Predicted effects of CDR changes in a nanobody against a cytochrome c-type biogenesis protein

A single tryptophan, set in a helix and surrounded by leucine, threonine and alanine side chains, was the most distinctive feature of the target site. The target was a cytochrome c-type biogenesis protein from Hyphomonadaceae, or possibly one domain of it; proteins of this class help to mature c-type cytochromes. The binder was a nanobody. All structures here were modelled, and every stated effect on binding came from a computed score of the interface, not from an experiment.

Target sequence: MLRTLTLACTALSLTPIAHAEDATEAEITARIEYLSQSMHCPDTDNLPIAECDTSWGELTRTTIDALVRAGNSDADIIGYYQTRYGSEVVPEALAESIAE

Starting nanobody sequence: QVQLQESGGGLVQSGGSLRLSCAASRNIDSFNIMGWYRQAPGNQRELVASIFSFGYTEYVDSVKGRFTISRDIAENTVYLQMNSLNPEDTAVYYCKGIEDPLGRPTDYWGKGTQVTVSS

In silico complex, binder last:
């Protein structure tokens, strides 16, 4: 009986990309949490942004999420908030850590 | 105070396209977020698309690939290009802007424009 060529399924070599995207989402979530815990709600006793229940807090958490997903580094995001709001939002030690 | 004025709504056949415009009474580059919301009868107003001051855009899943939000800072206008419309897109569409000049965000809403998609 004639033997037909078996088609080797090219490995879909693929799933490594899917796994990388899963790790990327976990890294994104961790960064958002880190940034929201490291910076402060203004006009409070250093309440983290993560716990800031004001309209400013909600806007800021939404904006941090978007800044991370847009590809900005933590240093760039901290600098953005330092420039706009100063030490009430970005502790001096944190601001110095990104200043070079 | 900022005033937002929507235009470009109307009646369109399923599969058609519309472009909505939202003209602001002053410079829009100071807005942290601008976006489009819609409200169908009997439903709550829901987010459709948003654009951040740094250019990043977000869409609700049901419109991804069909709708595009954009802005023209020189014209103080935000657009929503709506392609491949279907009857589920029928709603009043509202422009929203969020501005935070002093750490106290203020929401601005337009009056809305009707979009009706016939089958």
């Amino acid at each position: 009986m004639l033997r037909t060529l078996t088609l080797a399924c090219t490995a879909l070599s693929l799933t490594p990309i899917a796994h990388a995207e899963d790790a990327t989402e976990a890294e994104i979530t961790a960064r958002i949490e880190y940034l929201s815990q490291s910076m402060h709600c203004p006009d409070t006793d250093n309440l983290p942004i993560a716990e800031c229940d004001t309209s400013w807090g909600e806007l800021t958490r939404t904006t941090i999420d978007a800044l991370v997903r847009a590809g900005n580094s933590d240093a760039d995001i901290i600098g953005y908030y330092q420039t706009r709001y100063g030490s009430e939002v970005v502790p001096e030690a944190l601001a110095e850590s990104i200043a070079e | 105070q900022v005033q937002l004025q929507e235009s470009g709504g109307g009646l369109v056949q399923s599969g058609g396209s519309l472009r909505l415009s939202c003209a602001a009474s002053r410079n829009i580059d100071s807005f942290n977020i601008m976006g489009w919301y819609r409200q169908a009868p009997g439903n709550q107003r829901e987010l459709v698309a948003s654009i951040f001051s740094f250019g990043y855009t977000e869409y609700v899943d049901s419109v991804k690939g069909r709708f595009t939000i954009s802005r023209d800072i020189a014209e103080n206008t935000v657009y929503l290009q709506m392609n491949s419309l279907n009857p589920e897109d029928t709603a009043v569409y509202y422009c929203k802007g969020i501005e935070d000049p002093l750490g106290r965000p203020t929401d601005y809403w337009g009056k809305g424009t009707q979009v009706t998609v016939s089958s």

Residues are numbered sequentially along each chain shown, so the nanobody numbers do not follow an antibody scheme. The tryptophan is target W56. Around it lay target S55, L59, T62, T63, A66, L67, R69 and A70, with target R84 and Y85 in a later helical stretch and P42 and D43 in loops. In the starting model, binder N32 and I33 (CDR1) and I98 (CDR3) touched target L59. Binder F52, F54 and Y56 (CDR2) covered the stretch from T62 to A70, while E58 sat near D65, an acid beside an acid. In CDR3, D100 hydrogen-bonded to W56 and Y85, and P105 lay against S55, W56 and L59. Each mutant was compared with the template, meaning the best design up to that point.

1. The S53R/Y56S mutant carried two changes in CDR2. It was a far poorer predicted binder than the template, which stayed as it was. In the template, Y56 covered target A66, R69 and A70, while S53 made only marginal contact with Y80. The mutant could not be placed reliably on the target, so its new contacts are unknown. Serine is much smaller than tyrosine, and the lost aromatic surface may have contributed, but the two changes were not separated.

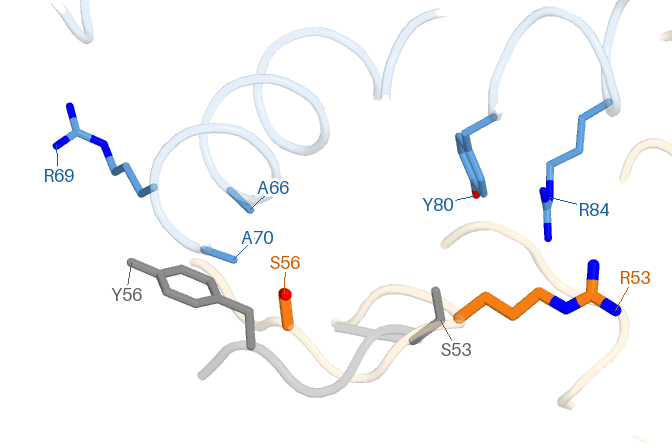
Binder changes Y56S and S53R near target A66, R69, A70, Y80 and R84, with old side chains in gray, new ones in orange and target residues in blue. Here and below, any dashes link polar atoms that lie close in one sampled model; only those that persist from model to model count as bonds in the text.

2. The P105L mutant had one change, in CDR3. Its predicted binding was greatly reduced, and the template was kept. P105 had rested on target S55, W56 and L59; no trustworthy placement was obtained for L105. Leucine is also hydrophobic, so loss of greasy character does not account for the result. Its bulkier, more flexible side chain may have suited this spot less well than the compact proline ring.

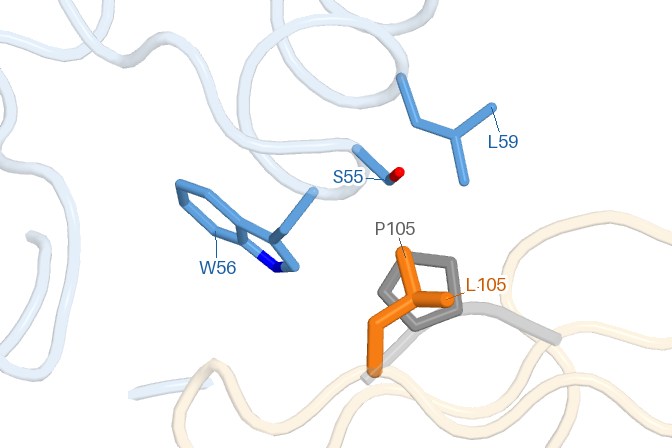
Binder change P105L near target S55, W56 and L59.

3. The Y56F mutant differed from the template by a single hydroxyl group in CDR2. It ranked far lower, and Y56 was retained. The tyrosine had lain over target A66, R69 and A70, and the model of the mutant was too uncertain to show whether phenylalanine did the same. No hydrogen bond from Y56 had been seen in the template, so the contacts do not explain so large a drop.

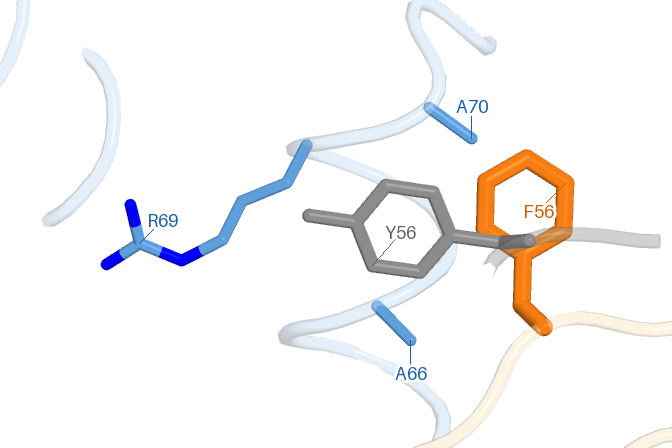
Binder change Y56F near target A66, R69 and A70.

4. The D100G mutant removed a whole side chain from CDR3. It was a far poorer predicted binder, and D100 stayed in the template. The aspartate had hydrogen-bonded to target W56 and Y85 and touched L59. Glycine has no side chain with which to replace these contacts, which probably mattered, although the mutant's own position on the target remained unclear.

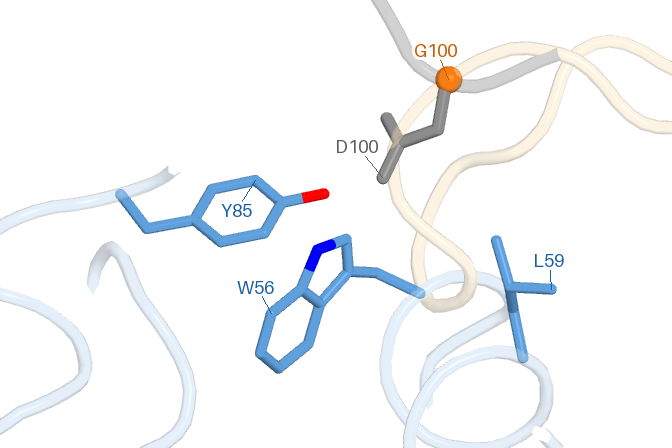
Binder change D100G, laid onto the pose of the earlier design, near target W56, L59 and Y85.

5. The L102N/G103L/P105V mutant had three changes in CDR3. It was a better predicted binder and became the new template, carrying N102, L103 and V105 forward. G103 had made only slight contact with target W56 and Y85, whereas L103 lay against P42, W56 and Y85. V105 kept the contacts of P105 with S55, W56 and L59, and residue 102 had no steady target contact before or after. The added hydrophobic surface at 103 is a plausible reason for the gain, but the three changes were not tested apart.

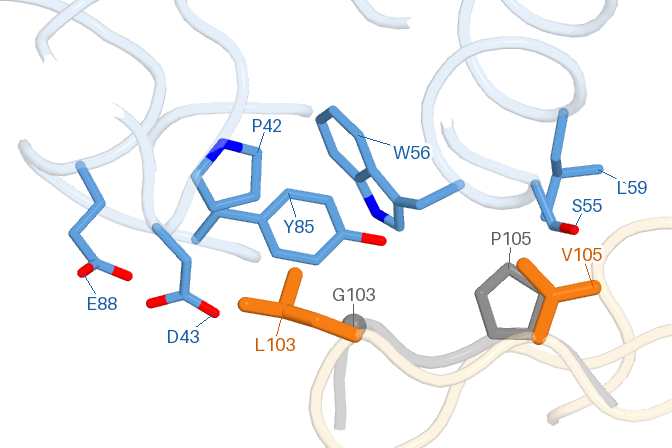
Binder changes P105V and G103L near target P42, D43, S55, W56, L59, Y85 and E88.

6. The F54L/Y56N/D100E mutant combined two changes in CDR2 with one in CDR3. Predicted binding was much reduced, so none was carried forward. In the template, F54 touched target A66, L67 and A70, and Y56 covered A66, R69 and A70. D100 now formed a salt bridge with R84 besides its hydrogen bonds to W56 and Y85 and its contact with L59. The mutant yielded no dependable interface. Two aromatic rings were lost together, a likely handicap, and the effect of D100E cannot be read from this mixture.

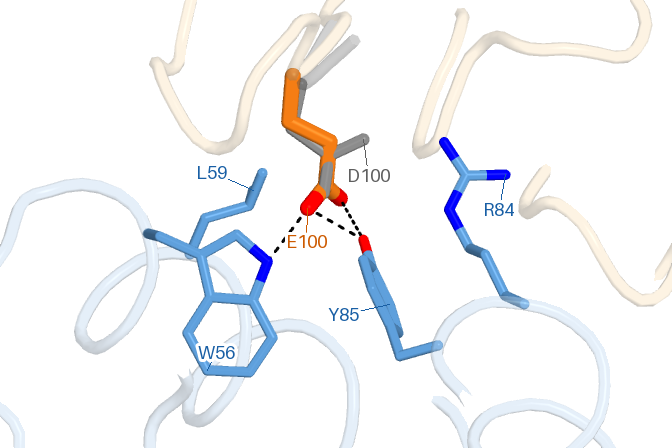
Binder change D100E near target W56, L59, R84 and Y85.

7. The F52L/Y56A/L103T mutant changed two CDR2 residues and one in CDR3. It ranked far lower than the template, which was left unaltered. F52 had touched target T62 and A66, Y56 had covered A66, R69 and A70, and L103 had lain against P42, W56 and Y85. Where the replacements would sit could not be modelled with confidence. All three changes reduced hydrophobic or aromatic surface, which may explain the fall as a group.

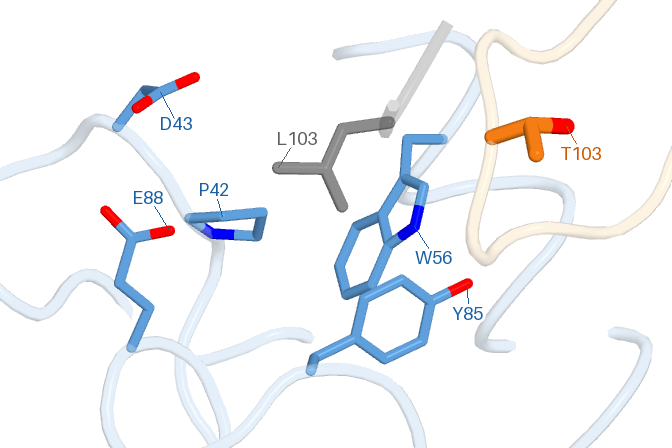
Binder change L103T, laid onto the pose of the earlier design, near target P42, D43, W56, Y85 and E88.

8. The Y56F mutant repeated an earlier change, now beside N102, L103 and V105. It was again a far poorer predicted binder, and Y56 stayed. Its partners in the template were still target A66, R69 and A70, and once more the mutant's interface was not resolved. The loss of one hydroxyl has no clear explanation in these contacts.

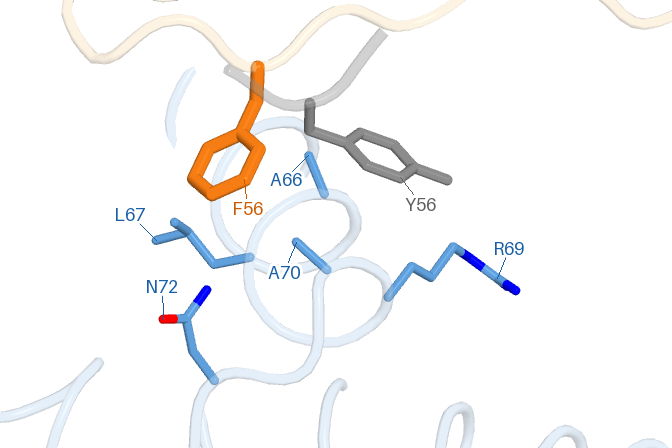
Binder change Y56F near target A66, L67, R69, A70 and N72.

9. The N32S/I98L/D100N mutant had one change in CDR1 and two in CDR3. Predicted binding was much reduced, and all three original residues were kept. N32 and I98 had both touched target L59, while D100 had bonded to W56 and Y85 and paired with R84. No reliable pose emerged for the mutant. Asparagine resembles aspartate in size but lacks its negative charge, so a lost salt bridge with R84 may have contributed; the shares of N32S and I98L are unknown.

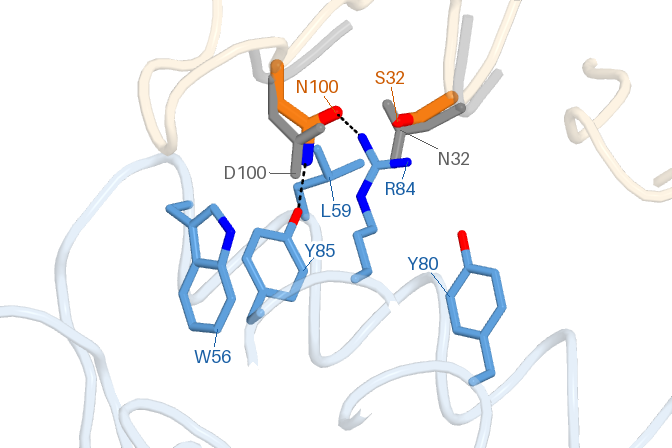
Binder changes D100N and N32S near target W56, L59, Y80, R84 and Y85.

10. The Y56K mutant put a positive charge in the middle of CDR2. It ranked far lower, and the template did not change. Y56 had lain over target A66, R69 and A70; the lysine could not be located with any certainty. Lysine has no aromatic ring and carries the same charge as R69, so both features probably counted against it.

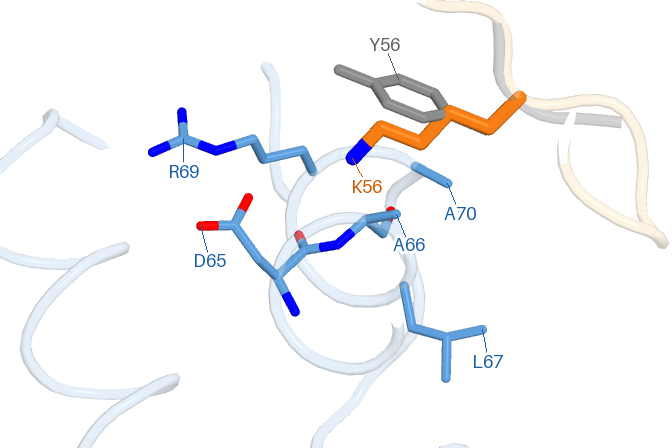
Binder change Y56K, laid onto the pose of the earlier design, near target D65, A66, L67, R69 and A70.

11. The P101V mutant had one change, in CDR3 next to D100. It was a far better predicted binder and became the new template, with V101 carried forward. Neither P101 nor V101 had a steady contact with the target, and the neighbouring D100 even lost its contact with L59. The gain is therefore not explained by direct contacts. Valine constrains the backbone less than proline does, so a change in the shape of the loop is possible.

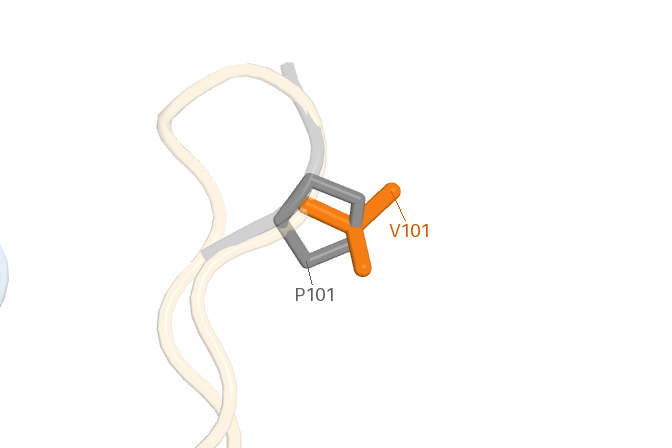
Binder change P101V, with no target residue close enough to be drawn.

12. The F52M/I98T mutant paired a CDR2 change with one in CDR3. Predicted binding fell far below that of the template, which was kept. F52 had touched target T62 and A66; M52 touched T63 and A66. I98 had rested on L59, but T98 scarcely reached it. F54 also lost its contact with A70, and E58 no longer sat close to D65. Threonine is smaller and more polar than isoleucine, which fits the weaker contact with L59, though the two changes cannot be ranked.

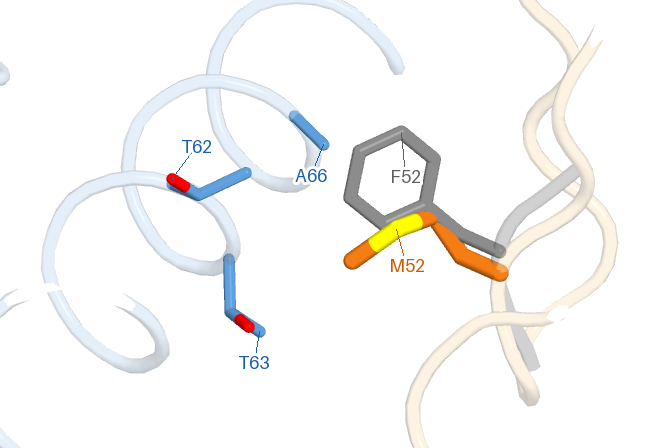
Binder change F52M near target T62, T63 and A66.

13. The D100E/L103I mutant had two changes in CDR3. It ranked higher than the template and replaced it, so E100 and I103 were carried forward. D100 had hydrogen-bonded to target W56 and Y85, and its backbone to R84. E100 kept a hydrogen bond to Y85, formed a salt bridge with R84 and lay against W56 and L59. I103 held the same P42, W56 and Y85 contacts as L103. Glutamate's extra length may have helped it to reach both R84 and the hydrophobic surface, although L103I was not tested alone.

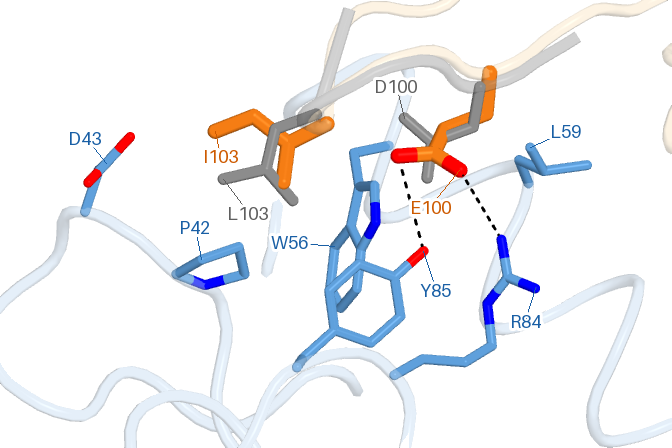
Binder changes D100E and L103I near target P42, D43, W56, L59, R84 and Y85.

14. The Y56F mutant was tried a third time, now beside V101, E100 and I103. Predicted binding was essentially unchanged, and the template kept Y56. Phenylalanine touched the same target residues as tyrosine: A66, R69 and A70. On this template the aromatic ring seems to have sufficed without the hydroxyl, but the contacts do not show why the earlier templates responded so differently.

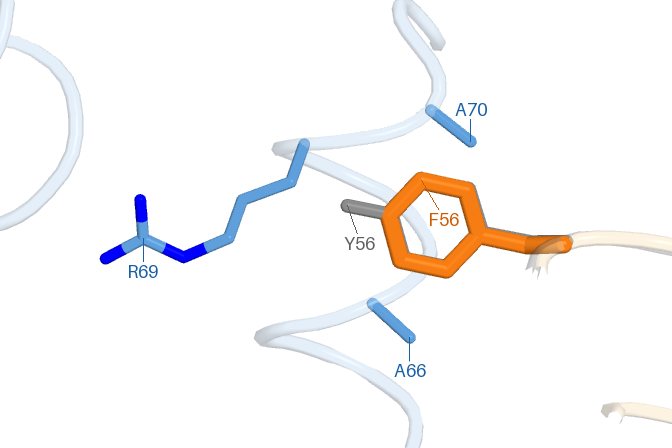
Binder change Y56F near target A66, R69 and A70.

15. The I98W/E100I mutant had two changes in CDR3. It was a poorer predicted binder, and neither change was kept. W98 still touched target L59, as I98 had. E100 had paired with R84, bonded to Y85 and touched W56 and L59, whereas I100 retained only L59. New hydrogen bonds from N32 to T63 and from the backbone of N102 to Y85 did not make up the difference. Isoleucine carries no charge to pair with R84, a likely part of the loss.

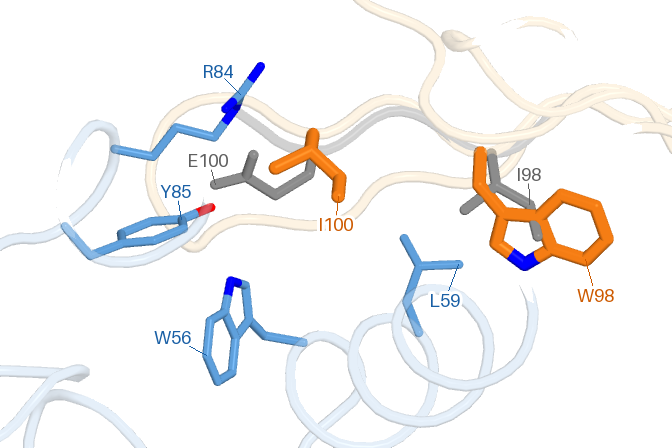
Binder changes E100I and I98W near target W56, L59, R84 and Y85.

16. The N32H/F52V mutant changed one residue in CDR1 and one in CDR2. It ranked far lower, and the template stood. H32 kept the contact with target L59 and gained T63, including a hydrogen bond. V52 kept A66 but lost the T62 contact of F52. Valine is smaller and not aromatic, so reduced cover at 52 may have outweighed the gain at 32; the joint test cannot settle it.

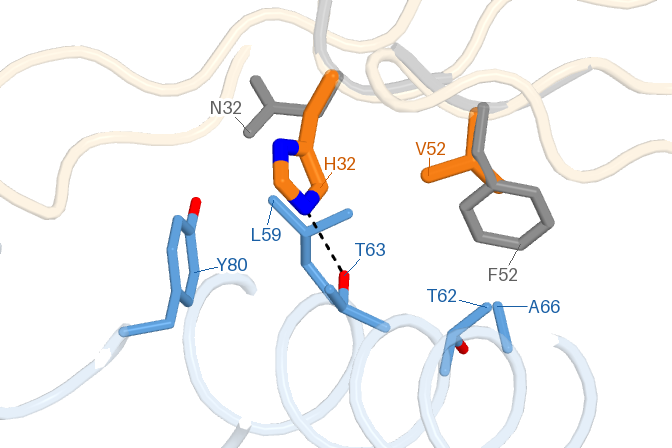
Binder changes N32H and F52V near target L59, T62, T63, A66 and Y80.

17. The F52I/F54L/Y56R mutant replaced all three CDR2 aromatics. Predicted binding was greatly reduced, and the template was kept. I52 retained target A66 but not T62, and L54 retained L67 but not A66. R56 kept A66 and R69, lost A70 and brought its positive charge close to that of R69. V105 also lost its contact with L59. Fewer aromatic contacts and the repulsion expected between two arginines both fit the result, without showing which weighed more.

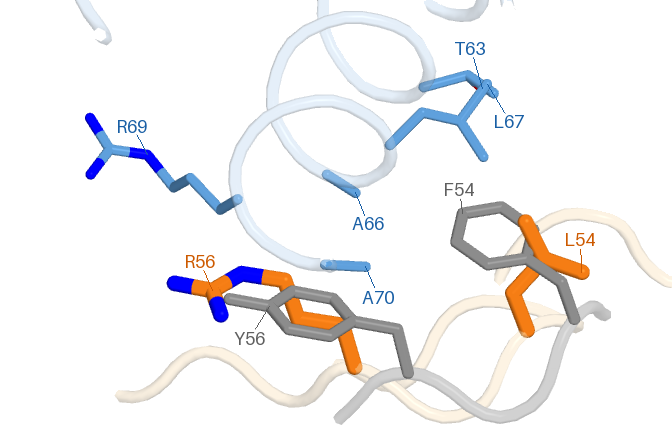
Binder changes Y56R and F54L near target T63, A66, L67, R69 and A70.

18. The N32F/Y56V/I103Y mutant spread its changes over all three CDRs. It was a poorer predicted binder, and none was adopted. F32 touched target L59 and T63, and Y103 kept P42, W56 and Y85 while adding contact and a hydrogen bond with E88. V56, however, held only A70 of the three residues under Y56. F52 and F54 shifted to T63, losing T62 and A66 respectively, and I98 lost L59. Valine's small side chain may have left the A66 to A70 surface less well covered, but the changes were not separated.

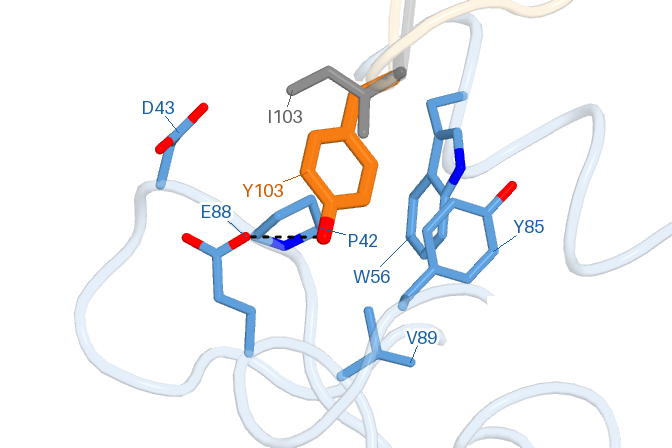
Binder change I103Y near target P42, D43, W56, Y85, E88 and V89.

The best design was therefore the D100E/L103I mutant, which also carried L102N, P101V and P105V. It ranked far higher than the starting nanobody, and its modelled interface was confident.

Final nanobody sequence: QVQLQESGGGLVQSGGSLRLSCAASRNIDSFNIMGWYRQAPGNQRELVASIFSFGYTEYVDSVKGRFTISRDIAENTVYLQMNSLNPEDTAVYYCKGIEEVNIRVTDYWGKGTQVTVSS

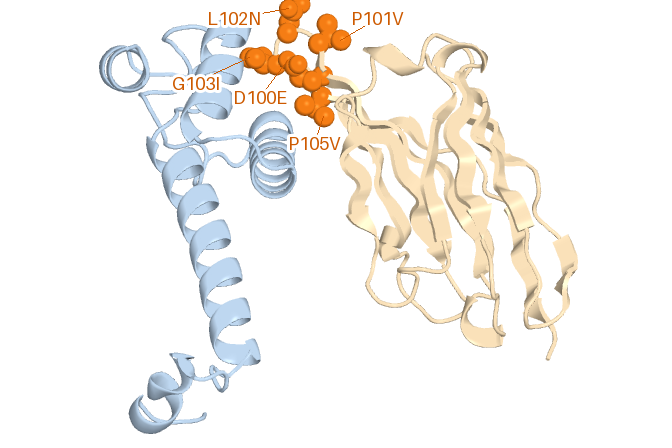
The whole final complex, with the target in pale blue, the binder in pale orange and the side chains that differ from the start shown as orange spheres.

What this target wants from a binder, as far as the predictions go, is a hydrophobic and aromatic surface with one well-placed acid. At binder position 56, an aromatic ring over target A66, R69 and A70 was favored. Lysine alone was strongly disfavored, and every mutant with a small, polar or positively charged residue there ranked lower. Phenylalanine matched tyrosine only on the last template, so tyrosine is the safer choice. Phenylalanine at 52 and 54 was also favored, since all mutants that replaced either one ranked lower, though always in combination with other changes.

At position 100, the predictions favored an acid facing target R84 and Y85. Glycine alone was strongly disfavored, and glutamate appeared in the best design, although its benefit was not isolated from that of I103. Leucine or isoleucine at 103 suited the pocket formed by P42, W56 and Y85. At 105, valine was part of an improved mutant, while leucine in place of proline was strongly disfavored. Position 101 deserves attention despite touching nothing: valine there, tested alone, gave a large predicted gain.

Asparagine at 32 and isoleucine at 98, both against L59, were never improved upon, but their replacements were tested only in groups. I33 was not varied, nor was E58, whose closeness to D65 remains an untested weakness. The predictions advise against positive charge near R69, loss of the acid facing R84 and trimming of the CDR2 aromatics.